# Reading a Binder Interface, One Replacement at a Time

The starting design is a 64-residue minibinder, and it sits on its target through two of its helices, the first and the third. The target is an ADP-ribosylglycohydrolase family protein from Sphingobacteriales, and the sequence shown may be one domain of it. The complexes and the binding outcomes described here all come from computation; no experiment has tested them.

Target sequence: MTFKLGDFFPKKTVDEPFLGLNDPRWEELEGGYRGVCYDASKALKRLEAACNVYQTQEIYLELWVELHHQGDVGIASYYAVPHMVRIAKENGIIDWNVLGLVSLIEIQRHKDNPTIPKALYTTYQNTLSELSGIAASILSENWDLSTASAALTAIAIAKGHIKLGNAIQNLDSEDQIDEFLDQY

Starting design: MEREEERERDKELLREVLEEAEERGGGNPTAEELIEILDELMDDYSEFDSDDFRFVAKIIRRVF

Backbone model:
């Protein structure tokens, strides 16, 4: 166990418009597990280096586990959003993972979760608006239900319809769709 | 501390599901196969609760 001086003092809030992947402050940020630090920069660097969708699967598995937990998201989650979208655009490896996870983080930000750092807000919102273009880039592919749910959610988020996105995100299985339709 | 233990349980449960799937099929499991394995493991492990199962099941459905 490494002892650090910061363990004795309150942490200063990270409030930057962008947190480069080599910034050591990533290790001080929390993801979905309250009180647990998670350095997302390492997984994001691996995602940046991926050459195909199969290489991204294990990396997204880590990000899905660490950046969100049972409705909770954290400052690490918010700073990861611009990177996940940037990387998907740069390497062209796009599937439902980036669409679903970024959307989930934004949806949960509106619930009982930490406030997004002030300096990050504009970059983050601009990033969200790009989700519709990312969803459009896979329109020619066949979509299973999970992909359709994630892509439609992301479009709703990109257009500022957070409640609609939340509703669509929860309609990601036949059983959940049937349950919803039974209300009529 | 409690959250850190919860994180380790979630990661361990997911790892065990993936390892069992590899032993059974040798690669490329479906979400349905992984959920079946998860259900079997939940019955056998007293240290995991329904919240652990529900979270890990959601991850499996999202990734696979």
């Amino acid at each position: 166990m490494t002892f650090k001086l910061g363990d004795f003092f309150p942490k200063k809030t990270v409030d930057e418009p962008f947190l480069g992947l080599n910034d050591p402050r990533w290790e001080e940020l929390e993801g979905g597990y309250r009180g647990v630090c998670y350095d997302a920069s390492k997984a994001l660097k691996r995602l940046e280096a991926a050459c195909n969708v199969y290489q991204t699967q294990e990396i997204y598995l880590e990000l899905w586990v660490e950046l969100h937990h049972q409705g909770d998201v954290g400052i690490a989650s918010y700073y990861a959003v611009p990177h996940m979208v940037r990387i998907a655009k740069e390497n062209g490896i796009i599937d439902w993972n980036v669409l679903g996870l970024v959307s989930l983080i934004e949806i949960q930000r509106h619930k009982d979760n930490p406030t997004i750092p002030k300096a990050l807000y504009t970059t983050y919102q601009n990033t969200l608006s790009e989700l519709s273009g990312i969803a459009a880039s896979i329109l020619s592919e066949n979509w299973d239900l999970s992909t359709a749910s994630a892509a439609l959610t992301a479009i709703a988020i990109a257009k500022g319809h957070i409640k609609l996105g939340n509703a669509i995100q929860n309609l990601d299985s036949e059983d959940q769709i049937d349950e919803f339709l039974d209300q009529y | 501390m409690e959250r850190e233990e919860e994180r380790e349980r979630d990661k361990e449960l997911l790892r065990e599901v993936l390892e069992e799937a590899e032993e059974r099929g040798g690669g490329n499991p479906t979400a349905e196969e992984l959920i079946e394995i998860l259900d079997e493991l939940m019955d056998d492990y007293s240290e995991f609760d329904s919240d652990d199962f529900r979270f890990v099941a959601k991850i499996i459905r999202r990734v696979f």

On helix 1 of the binder, R7 forms a salt bridge with the target's E66 and packs against Y33 and V36. K11 also pairs with E66. E6 and D10 hydrogen-bond to H69, D10 also reaches Y33, R3 lies on R34, and L14 covers L61. On helix 3, F55 rests on V65, H69 and Q70, while I59, R62 and V63 gather around W64. Backbone hydrogen bonds join D51 to Q70 and R62 to W96. The surface to be matched is therefore mixed: oily and aromatic in places, acidic at E66, and polar around H69.

## 1. R7W

What happens if the arginine that pairs with the target's E66 becomes tryptophan?

R7W is a far poorer predicted binder, so the starting design remains the current lead. R7 packs on Y33 and V36 and bridges to E66; the new W7 has no reliably modelled position. A likely reason is charge: tryptophan is large and aromatic, but it cannot form a salt bridge with E66.

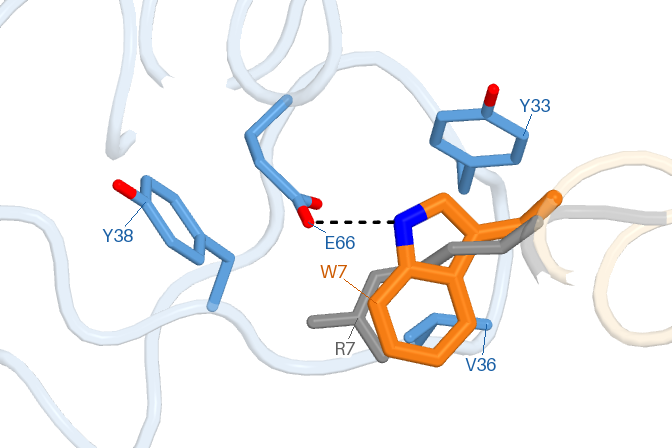
R7W, with the old side chain in gray, the new one in orange and the target's Y33, V36, Y38 and E66 in blue. Here and below, any dashes link polar atoms that lie close in one sampled model; the description keeps to bonds found in a majority of the models.

## 2. F55Y/R62K

On helix 3, F55 becomes tyrosine and R62 becomes lysine. How does the pair compare with the current lead?

Computed binding goes down, and the lead is unchanged. F55 had been lying against V65, H69 and Q70, and R62 against W64 and W96, with a backbone hydrogen bond to W96. Neither new side chain is placed with confidence. Both replacements are conservative, and this candidate alone cannot say which one costs more.

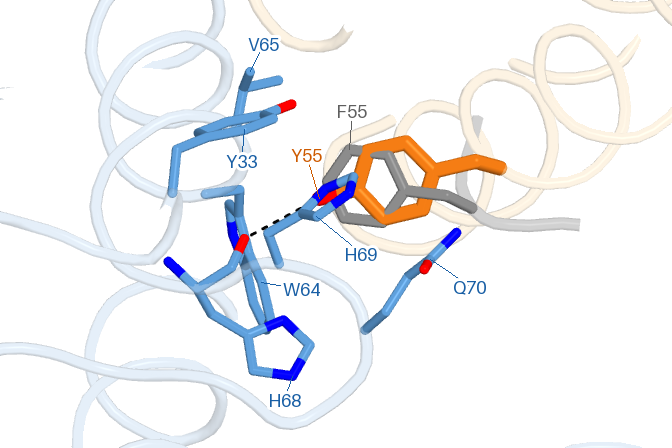
F55Y beside the target's Y33, W64, V65, H68, H69 and Q70.

## 3. F55Y

Now the tyrosine goes in alone, with R62 kept. Does one added hydroxyl matter?

It does: F55Y by itself is predicted to impair binding, and the current lead holds. The phenylalanine's packing on V65, H69 and Q70 is replaced by a tyrosine whose placement is uncertain. Perhaps the extra polar group is poorly accommodated where a plain ring packs. This replacement is enough to cause a loss without R62K.

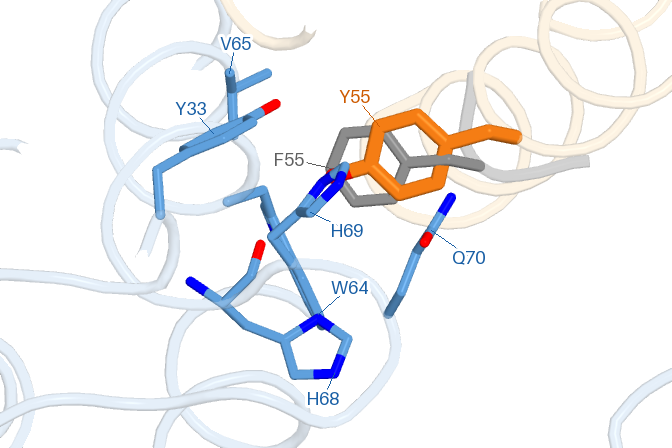
F55Y on its own, with Y33, W64, V65, H68, H69 and Q70 of the target.

## 4. E6D/R7I/L18V

Three helix 1 residues change together: E6 to aspartate, R7 to isoleucine and L18 to valine. What is the combined effect?

The prediction is a large loss, and the lead stays put. E6 hydrogen-bonds to H69 and R7 bridges to E66, whereas L18 only grazes L61. None of the replacements has a dependable modelled position. Isoleucine has no charge to offer E66, which may contribute, but the three effects cannot be separated.

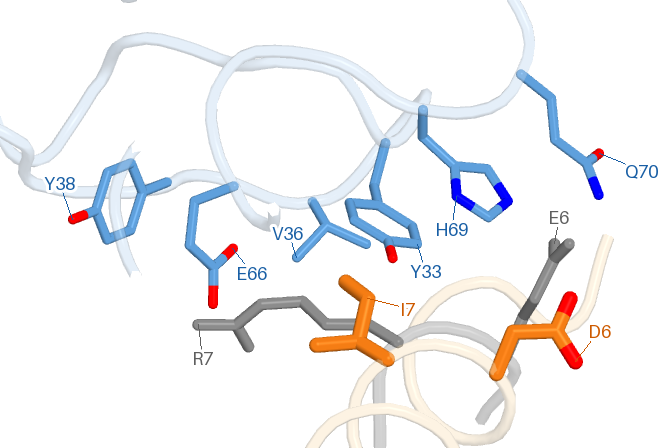
E6D and R7I, with the target's Y33, V36, Y38, E66, H69 and Q70.

## 5. R7L/L14K/V63A

Here R7 becomes leucine, L14 becomes lysine and V63 becomes alanine. Does the interface tolerate the swap?

This is a far poorer predicted binder, and it does not displace the lead. The arginine's bridge to E66, L14's packing on L61 and V63's packing on L61, W64 and W96 are all put at risk, and no replacement side chain is modelled with confidence. Plausibly, the set removes a charge facing an acid and adds one facing a leucine. The blame cannot be divided.

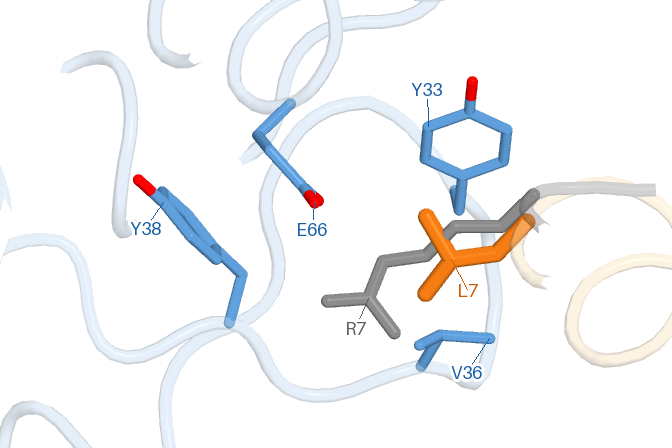
R7L, with the target's Y33, V36, Y38 and E66.

## 6. E6Y

E6 touches the target's H69. Could a tyrosine do the same job?

Predicted binding is worse with E6Y, so the current lead continues. Glutamate both packs on H69 and hydrogen-bonds to it; the position of Y6 is unclear. One possible reason is that a bulky, uncharged ring is a poor stand-in for a flexible acid beside a histidine.

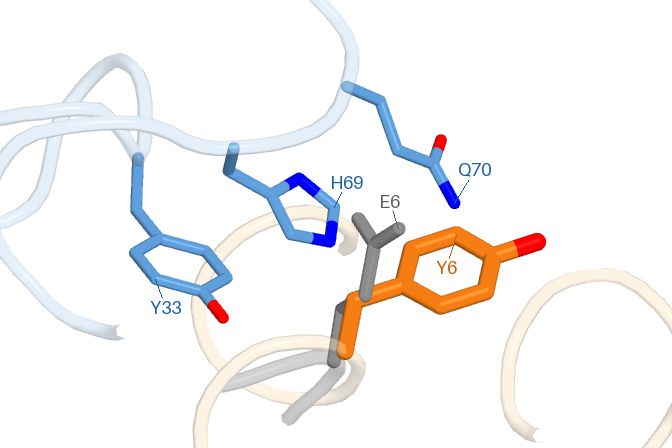
E6Y, with the target's Y33, H69 and Q70.

## 7. V63I

V63 becomes isoleucine, one carbon larger. Does the added bulk change anything?

Computed binding is about level, and the current lead is kept. Both side chains pack on L61, W64 and W96. Valine and isoleucine are both branched and oily, which probably explains why they are nearly interchangeable here.

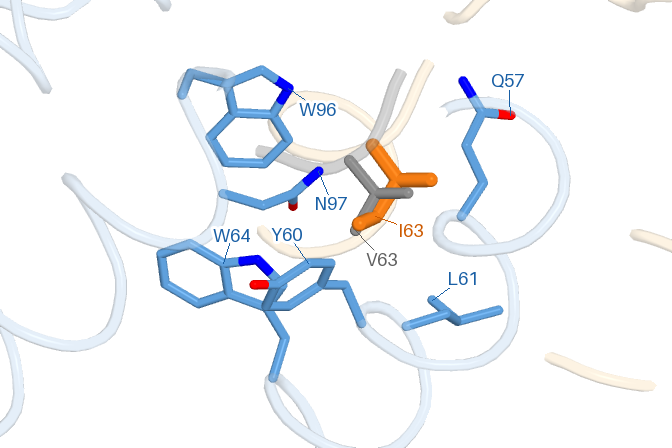
V63I among the target's Q57, Y60, L61, W64, W96 and N97.

## 8. E16L/S50E

Neither E16 on helix 1 nor S50 on helix 3 has a steady contact with the target. What do leucine and glutamate do in their places?

Together they give a predicted gain, and E16L/S50E becomes the current lead. The new residues make no steady target contact either, so the contacts do not explain the improvement, and neither replacement can be credited alone.

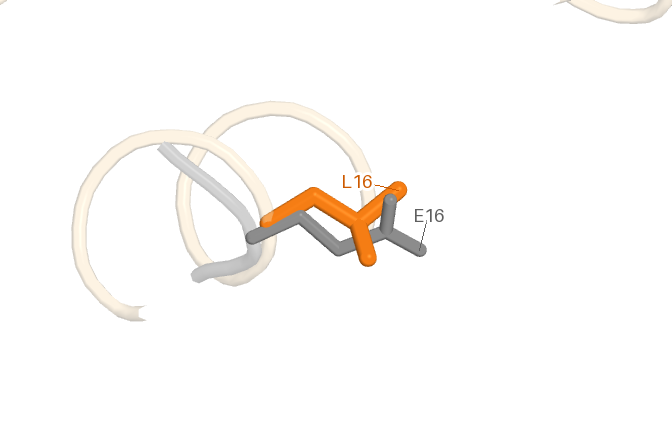
E16L, a position with no target residue close enough to be drawn.

## 9. F55Y/V63L

In the new lead, V63 packs on Q57, L61 and W64 and its backbone hydrogen-bonds to Q57. What if it becomes leucine while F55 becomes tyrosine?

The pair is predicted to diminish binding greatly, leaving the lead as it was. F55's packing on V65 and H69 is also in play, and neither new side chain settles into a trustworthy position. F55Y has already proved costly alone in an earlier background, so it may contribute again; the effect of V63L remains unknown.

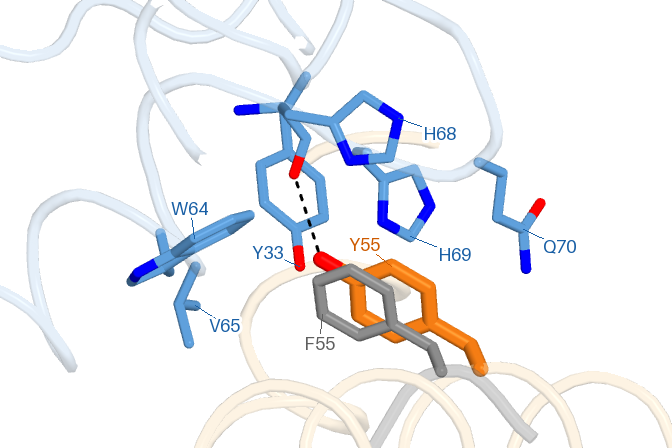
F55Y, with the target's Y33, W64, V65, H68, H69 and Q70.

## 10. M1S

The binder's first residue sits in a loop, clear of the target. Does changing methionine to serine register at all?

M1S is a better predicted binder and takes over as the current lead. S1 itself makes only marginal contact with V36. The larger change is nearby, where R3 now packs on Y33 and V36. That added contact may account for the gain, though why serine would bring it about is not evident.

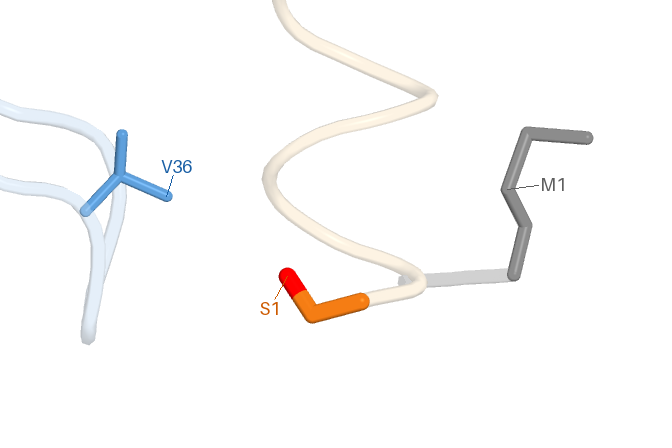
M1S, with the old binder laid onto the new pose and the target's V36 drawn.

## 11. N28M

N28, in a binder loop, lightly meets the target's Y54. Is a longer, oilier methionine an advantage?

Predicted binding falls, and the lead is retained. Yet M28 packs on both Y54 and Q57, more contact than asparagine had. The contacts therefore do not explain the loss, a reminder that touching more of the target is not the same as binding it better.

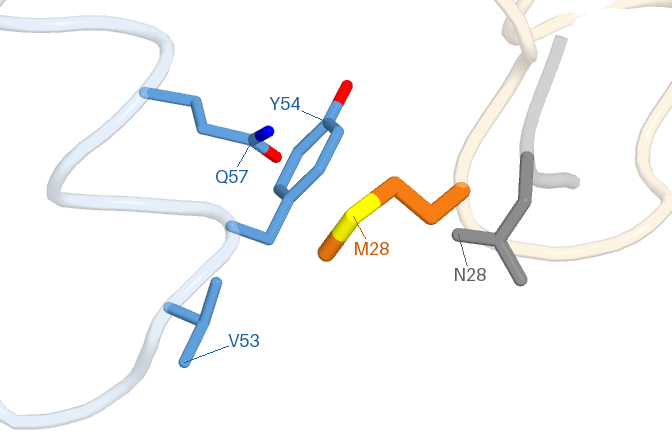
N28M, with the target's V53, Y54 and Q57.

## 12. E4P/D10Q/I59V

This candidate puts proline at E4, glutamine at D10 and valine at I59. How does it fare?

It is predicted to impair binding severely, and the current lead survives. E4 only brushes V36, but D10 hydrogen-bonds to Y33 and I59 packs on W64 and V65. All three replacements lack a firm modelled position. Proline generally disrupts helices, so E4P is a reasonable suspect, but nothing here isolates it.

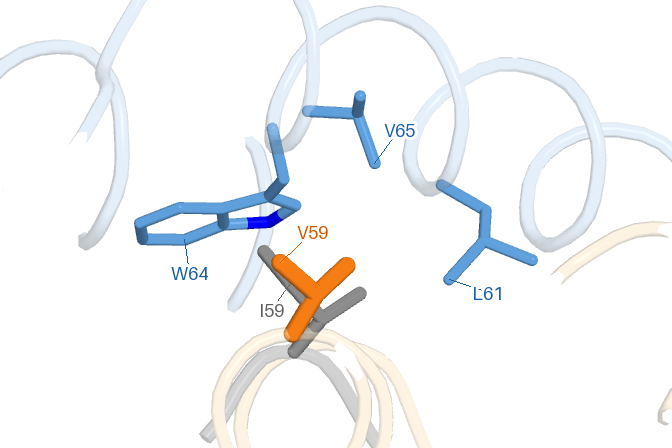
I59V, with the target's L61, W64 and V65.

## 13. R62K

R62 packs on W64, and its backbone hydrogen-bonds to W96. Does lysine, also positively charged, serve as well when introduced alone?

Computed binding drops, so the lead does not change. K62 packs on W64 and W96 and gains a salt bridge with D172, but neighbouring K58 loses its own bridge to that same aspartate. The new charge pair may simply replace the old one, giving no net benefit.

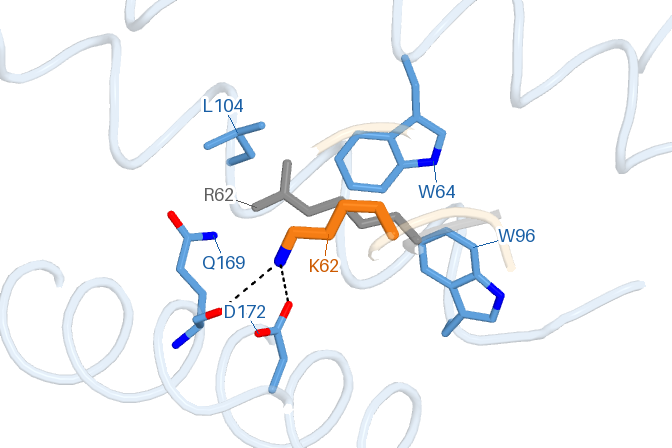
R62K, with the target's W64, W96, L104, Q169 and D172.

## 14. K58W

K58 holds a salt bridge with D172. What if that charge is given up for a tryptophan?

K58W is predicted to boost binding, and it becomes the current lead. W58 packs on W64, H68 and L104, while R62 picks up the bridge to D172 and F55 regains packing on Q70. A broad aromatic side chain probably suits this oily, aromatic patch, especially as the charge pairing is preserved by a neighbour.

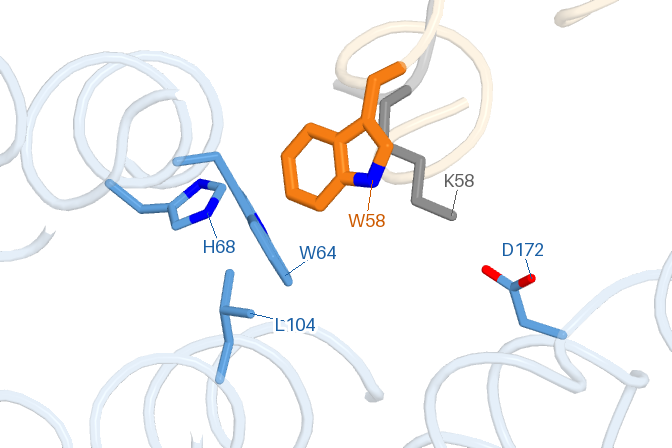
K58W, with the target's W64, H68, L104 and D172.

## 15. R3K/G25H/R62K

With W58 in place, R3 and R62 both become lysine, and G25, which has no steady target contact, becomes histidine. What is the result?

There is a predicted gain, and this candidate is the new current lead. K3 keeps the packing on Y33, R34 and V36. K62 keeps W64 and the D172 bridge and adds a backbone hydrogen bond to W96, although packing on Q169 is lost, as is V63's on W96. H25 touches nothing steadily. R62K was unfavourable beside K58, so context may matter, but the credit belongs to the set.

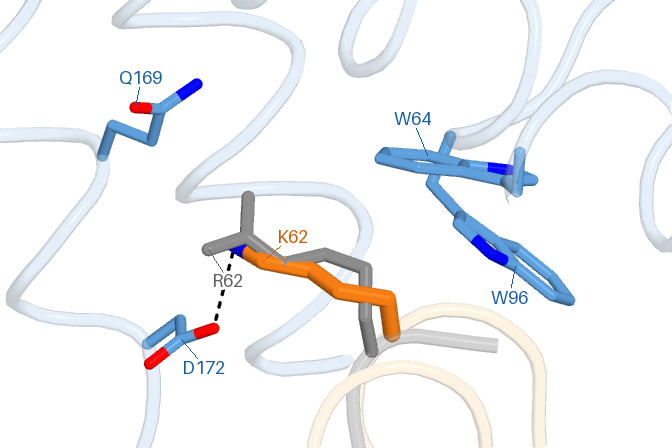
R62K, with the target's W64, W96, Q169 and D172.

## 16. E4K/R7G/I59P

E4 becomes lysine, R7 glycine and I59 proline. Can the interface absorb all three?

Predicted binding collapses by a wide margin, and the current lead stands. At stake are E4's packing on V36, R7's bridge to E66 and I59's packing on W64 and V65; no new residue is confidently placed. Losing the arginine's charge and putting proline within a helix are both plausible causes, not separable here.

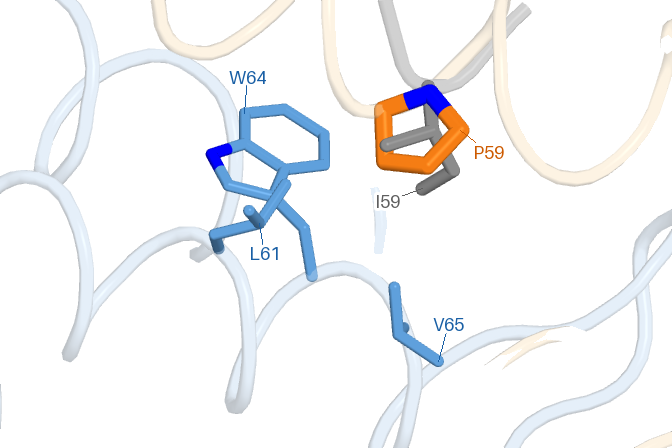
I59P, with the target's L61, W64 and V65.

## The overall best

The best design is the lead from candidate 15. It carries M1S/R3K/E16L/G25H/S50E/K58W/R62K relative to the start and is predicted to bind far better than the starting design.

Final design: SEKEEERERDKELLRLVLEEAEERHGGNPTAEELIEILDELMDDYSEFDEDDFRFVAWIIRKVF

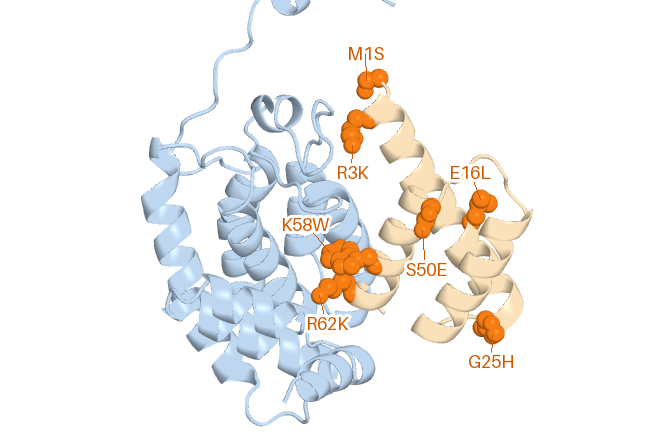
The whole final complex, target in pale blue and binder in pale orange, with side chains that differ from the start as orange spheres.

## What this target wants from a binder

The predictions favor a charged and polar helix 1 beside an oily, aromatic helix 3. On helix 1, keep arginine at position 7 to face E66: tryptophan alone is costly, and isoleucine, leucine and glycine all appear in candidates that fail badly, though in company. Glutamate at 6 is preferred to tyrosine beside H69. An acid at 10 and leucine at 14 fit their contacts, but their replacements were tried only in groups. Position 3 accepts arginine or lysine.

On helix 3, favor phenylalanine at 55, not tyrosine, and tryptophan at 58 against W64, H68 and L104. Valine or isoleucine suits 63. Isoleucine at 59 is the safe choice, since valine and proline were tested only alongside other changes. At 62, a basic residue can reach D172, but whether lysine helps seems to depend on its neighbours.

Avoid removing the charge that faces E66, and be wary of proline within the helices. Do not judge by contact alone: N28M gains contact yet is predicted to bind less well, while E16L/S50E gains without any.